Interviewer: The target is a cupin domain-containing protein from Alphaproteobacteria.

Target sequence: MPSIRTLRLLSIALDVPISYFFETSDPADVQRYIVRKNSRRLLRLTASGVVKEALTPEGKGQLELYELTLNPGASSGTDFLQHTGEKAGYILSGRLRLWLDNQAHLLEAGDSFRFPSIVPHMFDNPTQQPSRVIWVTTLRQTDSPAG

Starting antibody Fv, numbered sequentially along each chain: VH: DVQLQESGPSLVKPSQTLSLTCSVTGDSITSDESSWIRKFPGNRLEYMGYVSSSGIADYNPSLKSRISITRDTSKNQYYLDLNSVTTEDTATYYCANNQLTYWGQGTLVTVSA VL: DIVLTQSPATLSVTPGNSVSLSCRASQSIRFLVHWYQQKSHESPRLLIKAAKTLNSGIPSRFSGSGSGTDFTLSINSVETEDFGMYFCQQDKMLPATFGGGTKLEIK

Backbone model:
């Protein structure tokens, strides 16, 4: 059995996730496509009050889904965000204030959105109730492995 | 541009319901949400609440048991009902858009026996 | 609720002079403060949004500064039409709250 260091070098060289070398495990095959609620990866737990959970498997894909939970007063940060790709979302419960190109939109449960990620954007929860949001982002491969 | 105009009675007796109408005109960037604000004697401003474009309302907790904000999209009108008023509800009442950039002219409501 | 404290309560100024009005928040509201002018028998008029951004149609003698808890509205070379009440408003948390106002009056 090669070392974990060796598997990481192979993962980089072959452009596959390290989990590829463990696909002979029965649970690993299911985990390539499915994320169970109790197995979500927690990506952010910050002083900003935003909890971000991954809803799609780790690895290379063109789409990433997240569930964001915003406590009252929580925000994306102090600066506007800009990225390549697109973002979309859906409000599960509570409210989300979404700034797009310096215009604020207070969204409510059942509302949805989509915008090019190069549009300057921020979000927060100005209400006294938690907000839960499905947040979708597209990913683009770069031609350079150095990021 | 968006224009807002409050209308309703200027005098209301204690224990009655204060009912005001906000009429919205103009063909500008949408004012599909409306807020109500009041200014007391002594220049204190209080945000009362709003109603969203889908008809969902959110109220200042200090008023939650007495206030109702509704809308009629076919008339471009928003309504404020404030129940069980006292003399402490004497104020100038304003409607405004959600961002509070466009305000009506305000209407003074006096609560007096 | 987030409390906004404005000072001074009254500010007397000779036209042509410059003034600064203070607004303090009871907790950080980042940049989410707005400034309004209200003259006698008129509705509030938005001057400055998001601490620093001049609203469309507002003269450039008005400016805003600050972040976090301490904010300032400045008026360079006060003109006679500038006399009246000035309010700050926080936009971080609903319900929105307003400061108690500063009356700007002729000296």
């Amino acid at each position: 059995m090669p070392s974990i260091r060796t598997l990481r070098l192979l993962s980089i060289a072959l452009d596959v996730p390290i989990s590829y070398f463990f696909e002979t495990s029965d649970p690993a095959d299911v985990q390539r496509y499915i994320v169970r609620k109790n197995s979500r990866r927690l990506l952010r737990l910050t002083a900003s009050g935003v909890v971000k959970e991954a809803l799609t498997p780790e690895g290379k894909g063109q789409l990433e889904l997240y569930e964001l939970t915003l406590n009252p007063g929580a925000s994306s940060g102090t600066d506007f965000l800009q990225h390549t790709g697109e973002k979309a979302g859906y409000i599960l419960s509570g409210r989300l204030r979404l700034w797009l190109d310096n215009q604020a939109h207070l969204l409510e449960a059942g509302d949805s959105f989509r915008f090019p990620s190069i549009v300057p954007h921020m979000f927060d929860n100005p209400t006294q109730q938690p907000s839960r949001v499905i947040w979708v982002t597209t990913l683009r491969q770069t031609d350079s492995p150095a990021g | 541009d968006v224009q807002l105009q409050e209308s309703g009675p200027s005098l209301v007796k204690p224990s009655q319901t204060l009912s005001l109408t906000c009429s919205v005109t103009g063909d500008s960037i949408t004012s599909d949400e409306s807020s109500w604000i009041r200014k007391f004697p002594g220049n204190r401003l209080e945000y009362m609440g709003y109603v969203s474009s889908s008809g969902i309302a959110d109220y200042n907790p200090s008023l939650k048991s007495r206030i109702s904000i509704t809308r009629d999209t076919s008339k471009n009108q928003y309504y404020l009902d404030l129940n069980s008023v006292t003399t402490e509800d004497t104020a100038t009442y304003y409607c405004a858009n959600n961002q509070l950039t466009y305000w009506g002219q305000g209407t003074l409501v006096t609560v007096s026996a | 609720d987030i409390v906004l404290t404005q000072s001074p309560a009254t500010l007397s100024v000779t036209p042509g002079n410059s003034v600064s009005l203070s607004c303090r928040a009871s907790q950080s509201i980042r940049f989410l403060v707005h400034w309004y002018q209200q003259k006698s028998h008129e509705s509030p008029r938005l001057l400055i949004k998001a601490a620093k951004t001049l609203n469309s149609g507002i003269p450039s003698r008005f400016s805003g500064s600050g972040s976090g808890t301490d904010f300032t509205l400045s008026i360079n070379s006060v003109e006679t039409e500038d006399f009246g009440m000035y309010f700050c408003q926080q936009d971080k948390m609903l319900p929105a709250t307003f400061g108690g106002g500063t009356k700007l009056e002729i000296k």

Designer: Every structure and every effect on binding here comes from computation, not experiment.

Interviewer: What does heavy-chain N98G do?

Designer: It is predicted to weaken binding. This CDR-H3 asparagine only grazes target L106, and glycine makes no steady contact. Glycine may loosen the loop, but so small a lost contact explains little.

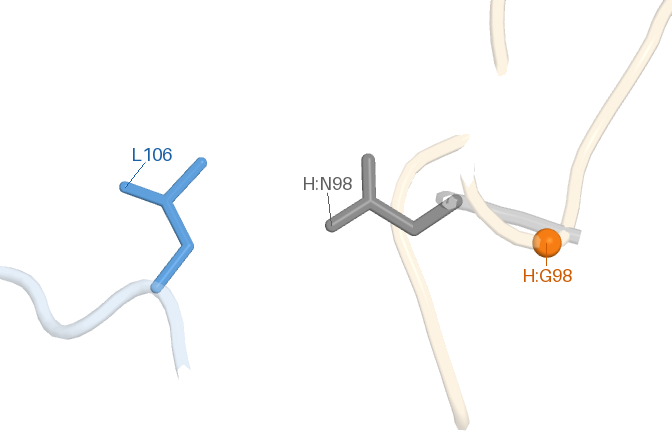
Heavy-chain N98G near target L106, with the old side chain gray, the new one orange and the target blue. The close-ups each come from a single predicted structure, whose polar contacts are dashed; the text follows the consensus of the predictions, so the two can differ.

Interviewer: How about heavy-chain E33Y with light-chain M93F?

Designer: Predicted affinity stays about level. In CDR-H1, tyrosine rests against target L106, which glutamate hardly reached. In CDR-L3, phenylalanine keeps methionine's contacts with target P72, G73 and P126 and adds Q128. Hydrogen bonds form to the target backbone at A104 and L106, but light-chain L94 loses its bond to Q128.

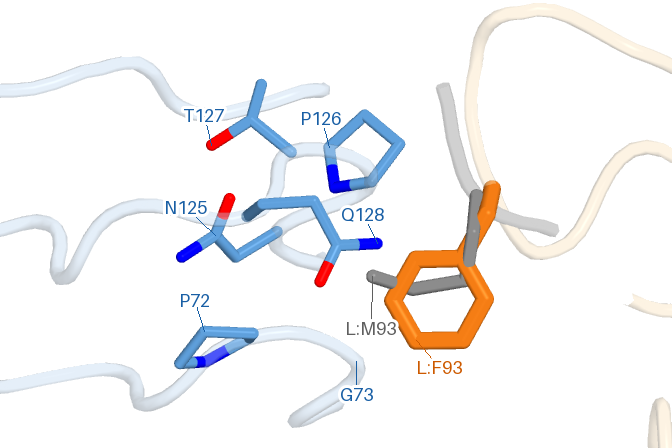
Light-chain M93F beside target P72, G73, P126 and Q128.

Interviewer: And heavy-chain S52T with light-chain M93Y?

Designer: Predicted affinity decreases sharply, and no reliable pose emerges. In the parent, the CDR-H2 serine hydrogen-bonds to target E108 and the methionine lies against the target's P72 and P126 loops. Either change could be responsible.

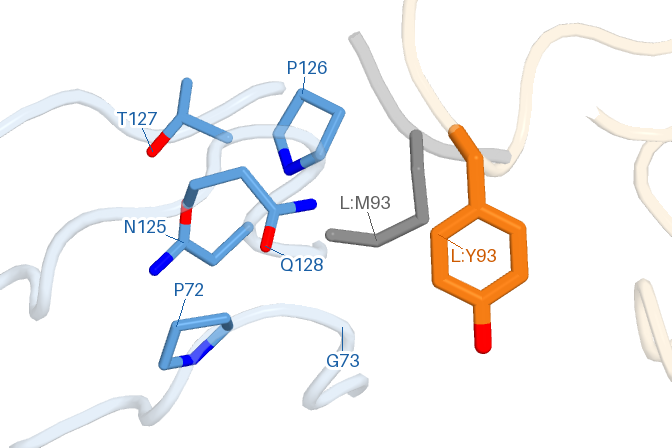
Light-chain M93Y with target P72, G73 and P126.

Interviewer: What if heavy-chain E33Y and S52T join light-chain M93F?

Designer: That is predicted to strengthen binding, and it becomes the parent. The tyrosine meets target L106, and the phenylalanine covers P72, G73 and Q128. Threonine keeps the hydrogen bond to target E108 and adds packing, while heavy-chain D58 gains a salt bridge to target R95.

Only S52T separates this from the earlier E33Y and M93F pair, so its extra methyl group appears useful here. That casts suspicion on light-chain M93Y in the previous variant, whose hydroxyl may fit poorly.

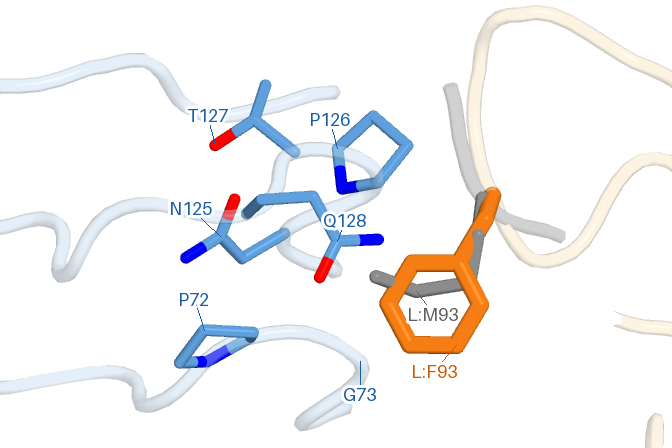
Light-chain M93F against target P72, G73 and Q128.

Interviewer: What comes of heavy-chain I56E?

Designer: Predicted affinity increases, and the change is kept. Both side chains at this CDR-H2 position merely brush target R95 and E108. Glutamate might suit the nearby arginine, but no salt bridge appears, and the contacts leave the gain unexplained.

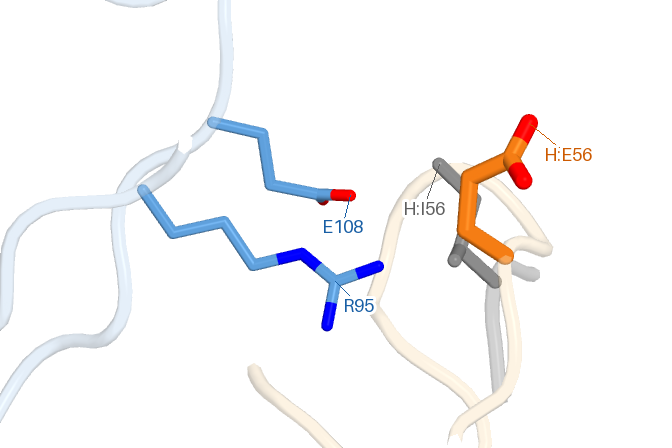
Heavy-chain I56E near target R95 and E108.

Interviewer: Take heavy-chain Y50S and N98F with light-chain L32F.

Designer: Together they are predicted to weaken binding greatly, leaving no trustworthy pose. The parent's heavy-chain Y50 hydrogen-bonds to target R95, and N98 to the backbone of target A104. Serine is probably too short for the first bond, and phenylalanine's side chain cannot make the second. A ring replacing light-chain L32 might also crowd target W99, but these effects cannot be separated.

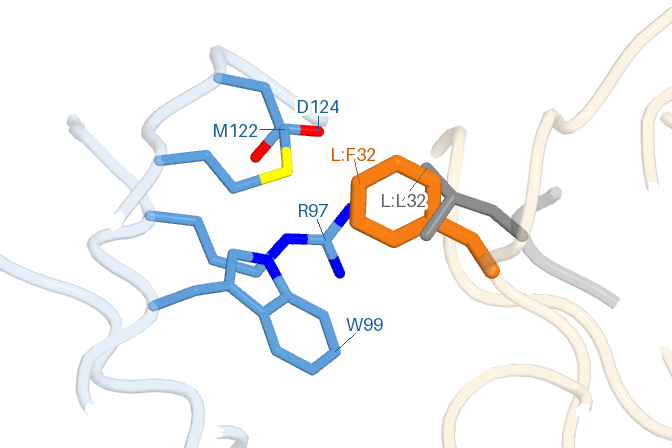
Light-chain L32F beside target W99, R97 and M122.

Interviewer: What about heavy-chain A57I with light-chain F31Y and F93L?

Designer: There is a large decrease in predicted affinity, and the complex cannot be placed with confidence. The alanine had no steady contact, whereas light-chain F31 sat on target M122 and F93 on target P72, G73 and Q128. Disturbing those rings seems the likelier cause.

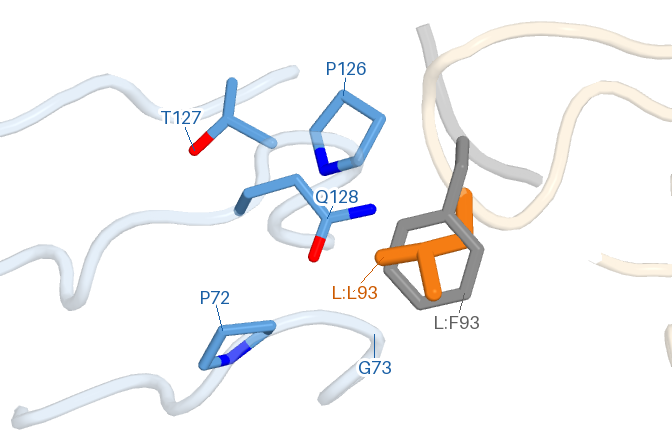
Light-chain F93L with target P72, G73 and Q128.

Interviewer: And light-chain F31Y with L32I?

Designer: This pair is predicted to weaken binding severely, again without a dependable pose. These CDR-L1 neighbors cover target M122 and W99 in the parent. An added hydroxyl or altered branching could upset that hydrophobic fit. F31Y has now appeared in two steep declines, though never alone.

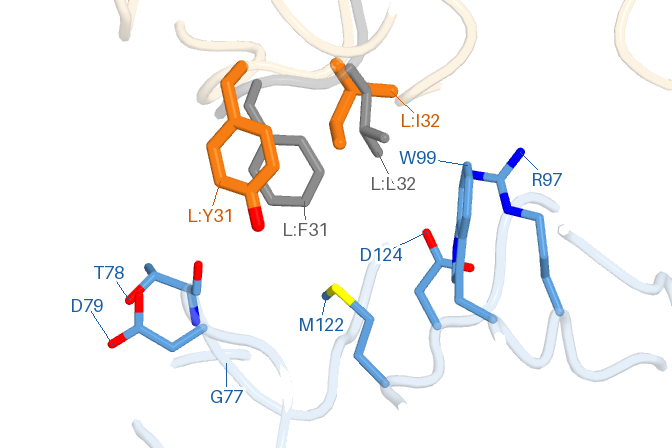
Light-chain F31Y and L32I laid onto the parent's pose, near target W99 and M122.

Interviewer: How do heavy-chain Q99E and light-chain P95L fare?

Designer: They are predicted to strengthen binding, and both carry forward. Glutamate touches target A104 less than glutamine did, and heavy-chain N98 loses its bond there. Neither proline nor leucine makes steady contact, but neighboring light-chain F93 gains target T127 and L94 gains target L106. Removing proline may let CDR-L3 settle differently, although neither change is isolated.

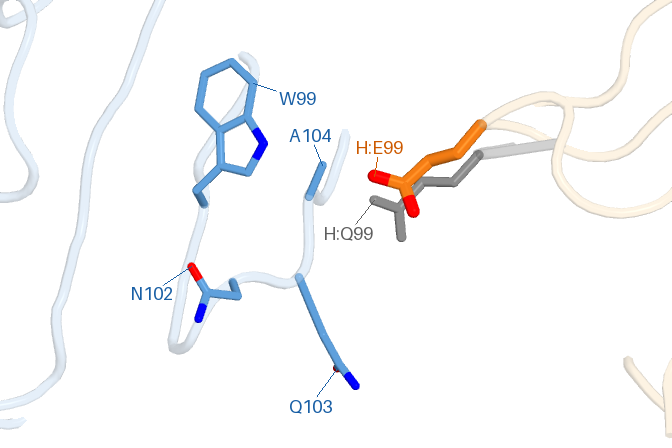
Heavy-chain Q99E near target Q103 and A104.

Interviewer: What happens with heavy-chain D32N?

Designer: Predicted affinity is essentially unchanged, so the parent stays. Aspartate skimmed target L106, while asparagine hydrogen-bonds to the backbone of A104 and L106. Those bonds may only repay the cost of displacing water.

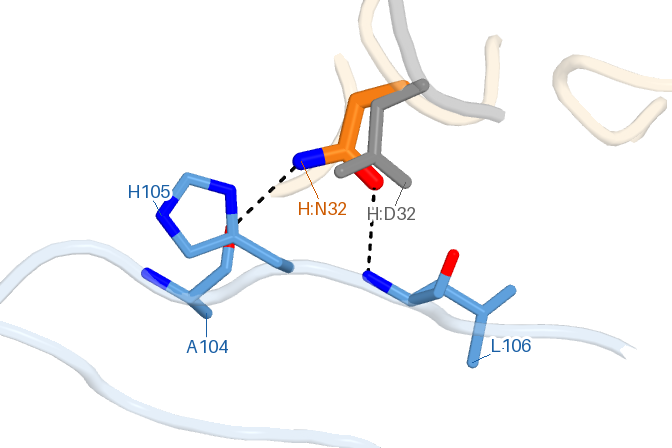
Heavy-chain D32N alongside target A104, H105 and L106.

Interviewer: And heavy-chain S53A with light-chain N55M?

Designer: Little shifts in predicted binding. Alanine gives up serine's hydrogen bond to target E108, perhaps tolerably because neighboring residues also bind that glutamate. Light-chain position 55, in CDR-H2's counterpart CDR-L2, has no steady contact either way.

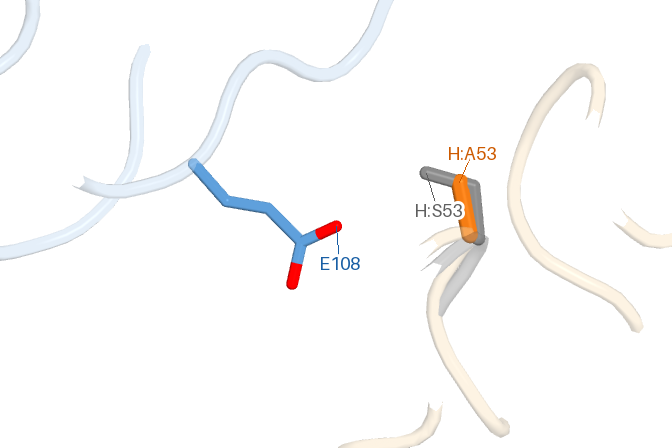
Heavy-chain S53A next to target E108.

Interviewer: What of heavy-chain S31R and S34F?

Designer: Predicted affinity holds roughly steady. Neither CDR-H1 position engages the target before or after, though heavy-chain E99 gains packing against target A104.

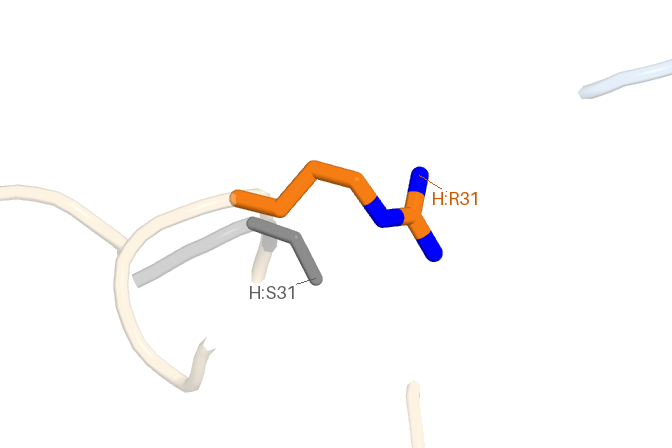
Heavy-chain S31R, with no target residue close enough to draw.

Interviewer: Consider heavy-chain Y50R with light-chain F93S.

Designer: Predicted affinity decreases steeply, with no credible pose. Arginine puts a positive charge where tyrosine bonded to target R95, itself positive. Serine removes the ring spanning target P72, G73 and P126 through Q128. Either could be costly.

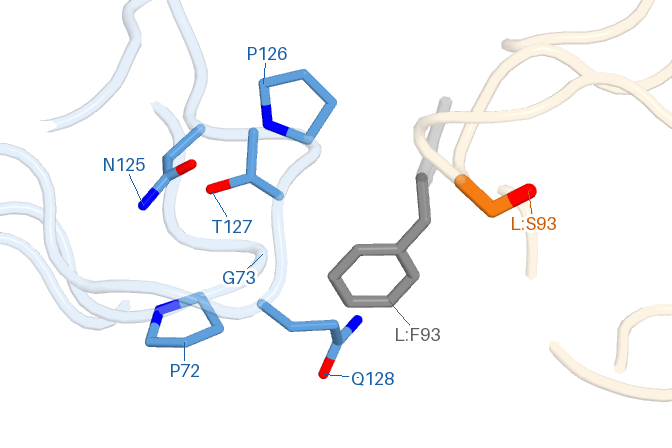
Light-chain F93S facing target P72, G73 and P126 through Q128.

Interviewer: And heavy-chain T52N with light-chain F93V?

Designer: These are predicted to weaken binding drastically, and the pose is uncertain. Asparagine may not reproduce threonine's bonding and packing at target E108, and valine probably cannot span the loops that phenylalanine covered. Each replacement of light-chain F93 has come with other changes, so its role remains an inference.

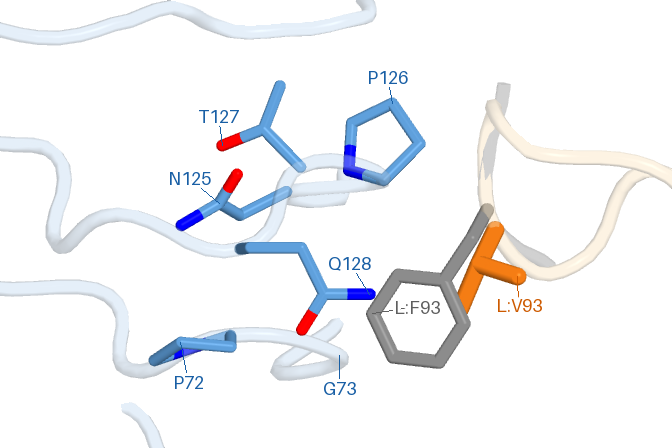
Light-chain F93V near target P72, G73 and P126 through Q128.

Interviewer: Suppose heavy-chain D32N is paired with light-chain N55M.

Designer: The variant matches the parent closely in predicted affinity. Asparagine again turns a glancing contact into backbone bonds with target A104 and L106, and methionine finds no steady partner.

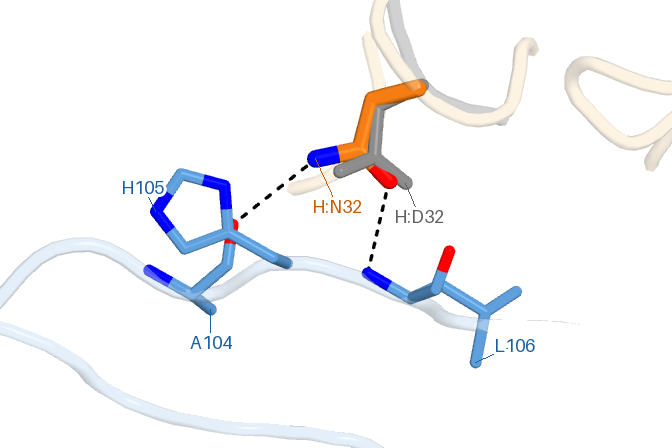
Heavy-chain D32N beside target A104 and L106.

Interviewer: What do light-chain F31W and K92Y do?

Designer: They leave predicted binding much the same. Tryptophan keeps target M122 and adds F80 and W99, so bulk alone is unlikely to explain the F31Y variants. Tyrosine retains lysine's packing on target G73 and adds hydrogen bonds involving G73 and R97. However, light-chain R30 now approaches target R97, and repulsion may offset those gains.

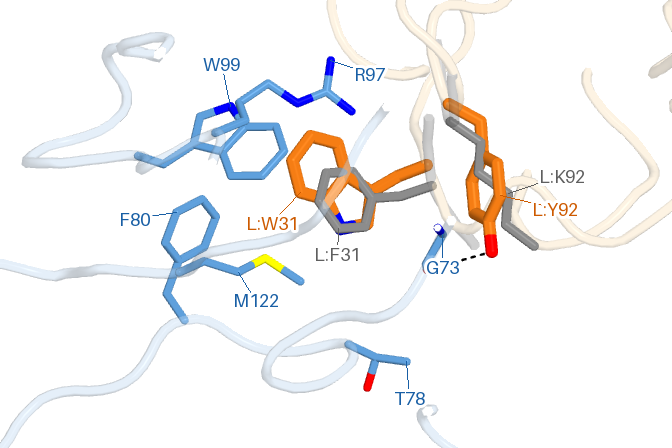
Light-chain F31W and K92Y among target G73, F80, R97, W99 and M122.

Interviewer: And heavy-chain E56Y?

Designer: Predicted affinity hardly moves, and the parent stands. Tyrosine leans on target R95, which glutamate only brushed. Meanwhile, heavy-chain Y50 loses its bond to R95, heavy-chain Y33 leaves target L106 and light-chain F93 leaves target T127, suggesting an exchange of contacts.

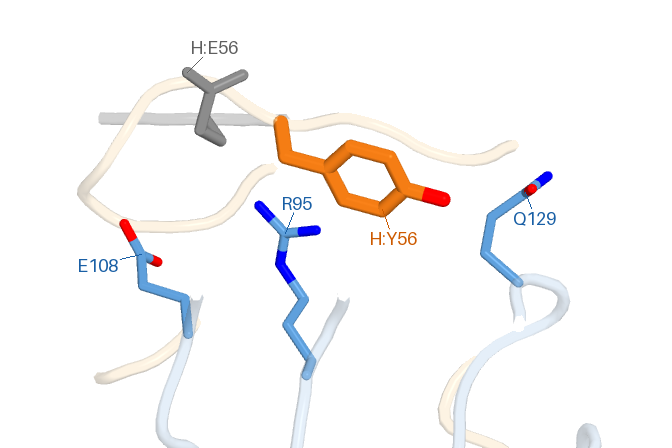
Heavy-chain E56Y near target R95 and E108.

Interviewer: Which design comes out best?

Designer: The one with heavy-chain E33Y, S52T, I56E and Q99E and light-chain M93F and P95L. Its predicted affinity is far above the start's, and its interface is modelled with confidence.

Final sequence: VH: DVQLQESGPSLVKPSQTLSLTCSVTGDSITSDYSSWIRKFPGNRLEYMGYVTSSGEADYNPSLKSRISITRDTSKNQYYLDLNSVTTEDTATYYCANNELTYWGQGTLVTVSA VL: DIVLTQSPATLSVTPGNSVSLSCRASQSIRFLVHWYQQKSHESPRLLIKAAKTLNSGIPSRFSGSGSGTDFTLSINSVETEDFGMYFCQQDKFLLATFGGGTKLEIK

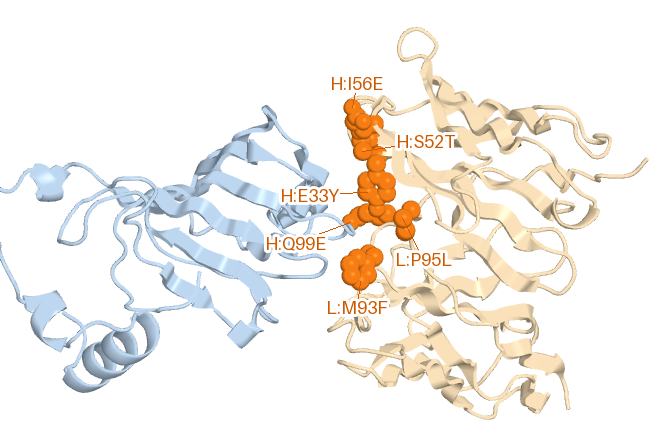
The final complex, with the target pale blue, the binder pale orange and the changed side chains as orange spheres.

Interviewer: What does this target want from a binder?

Designer: The predictions favor polar partners for its charged strand residues. On the heavy-chain side, hydroxyls at T52, S53 and S54 meet target E108, though S53 seems dispensable, while Y50 and acidic D58 hold target R95. Light-chain D91 and R30 supply opposite charges to target R97 and D124.

They also favor hydrophobic cover: heavy-chain Y33 on target L106, light-chain F31 and L32 on target M122 and W99, and light-chain F93 across the P72 and P126 loops, with L94 bonding backbone to backbone with P126. Heavy-chain E56 and E99 and light-chain L95 are worth keeping, despite little direct contact.

They argue against glycine at heavy-chain 98. Less certainly, because the changes came in groups, they disfavor tyrosine at light-chain 31 or 93, smaller side chains at light-chain 93, and replacing light-chain L32 or heavy-chain Y50. Extra contacts alone often leave predicted affinity where it was.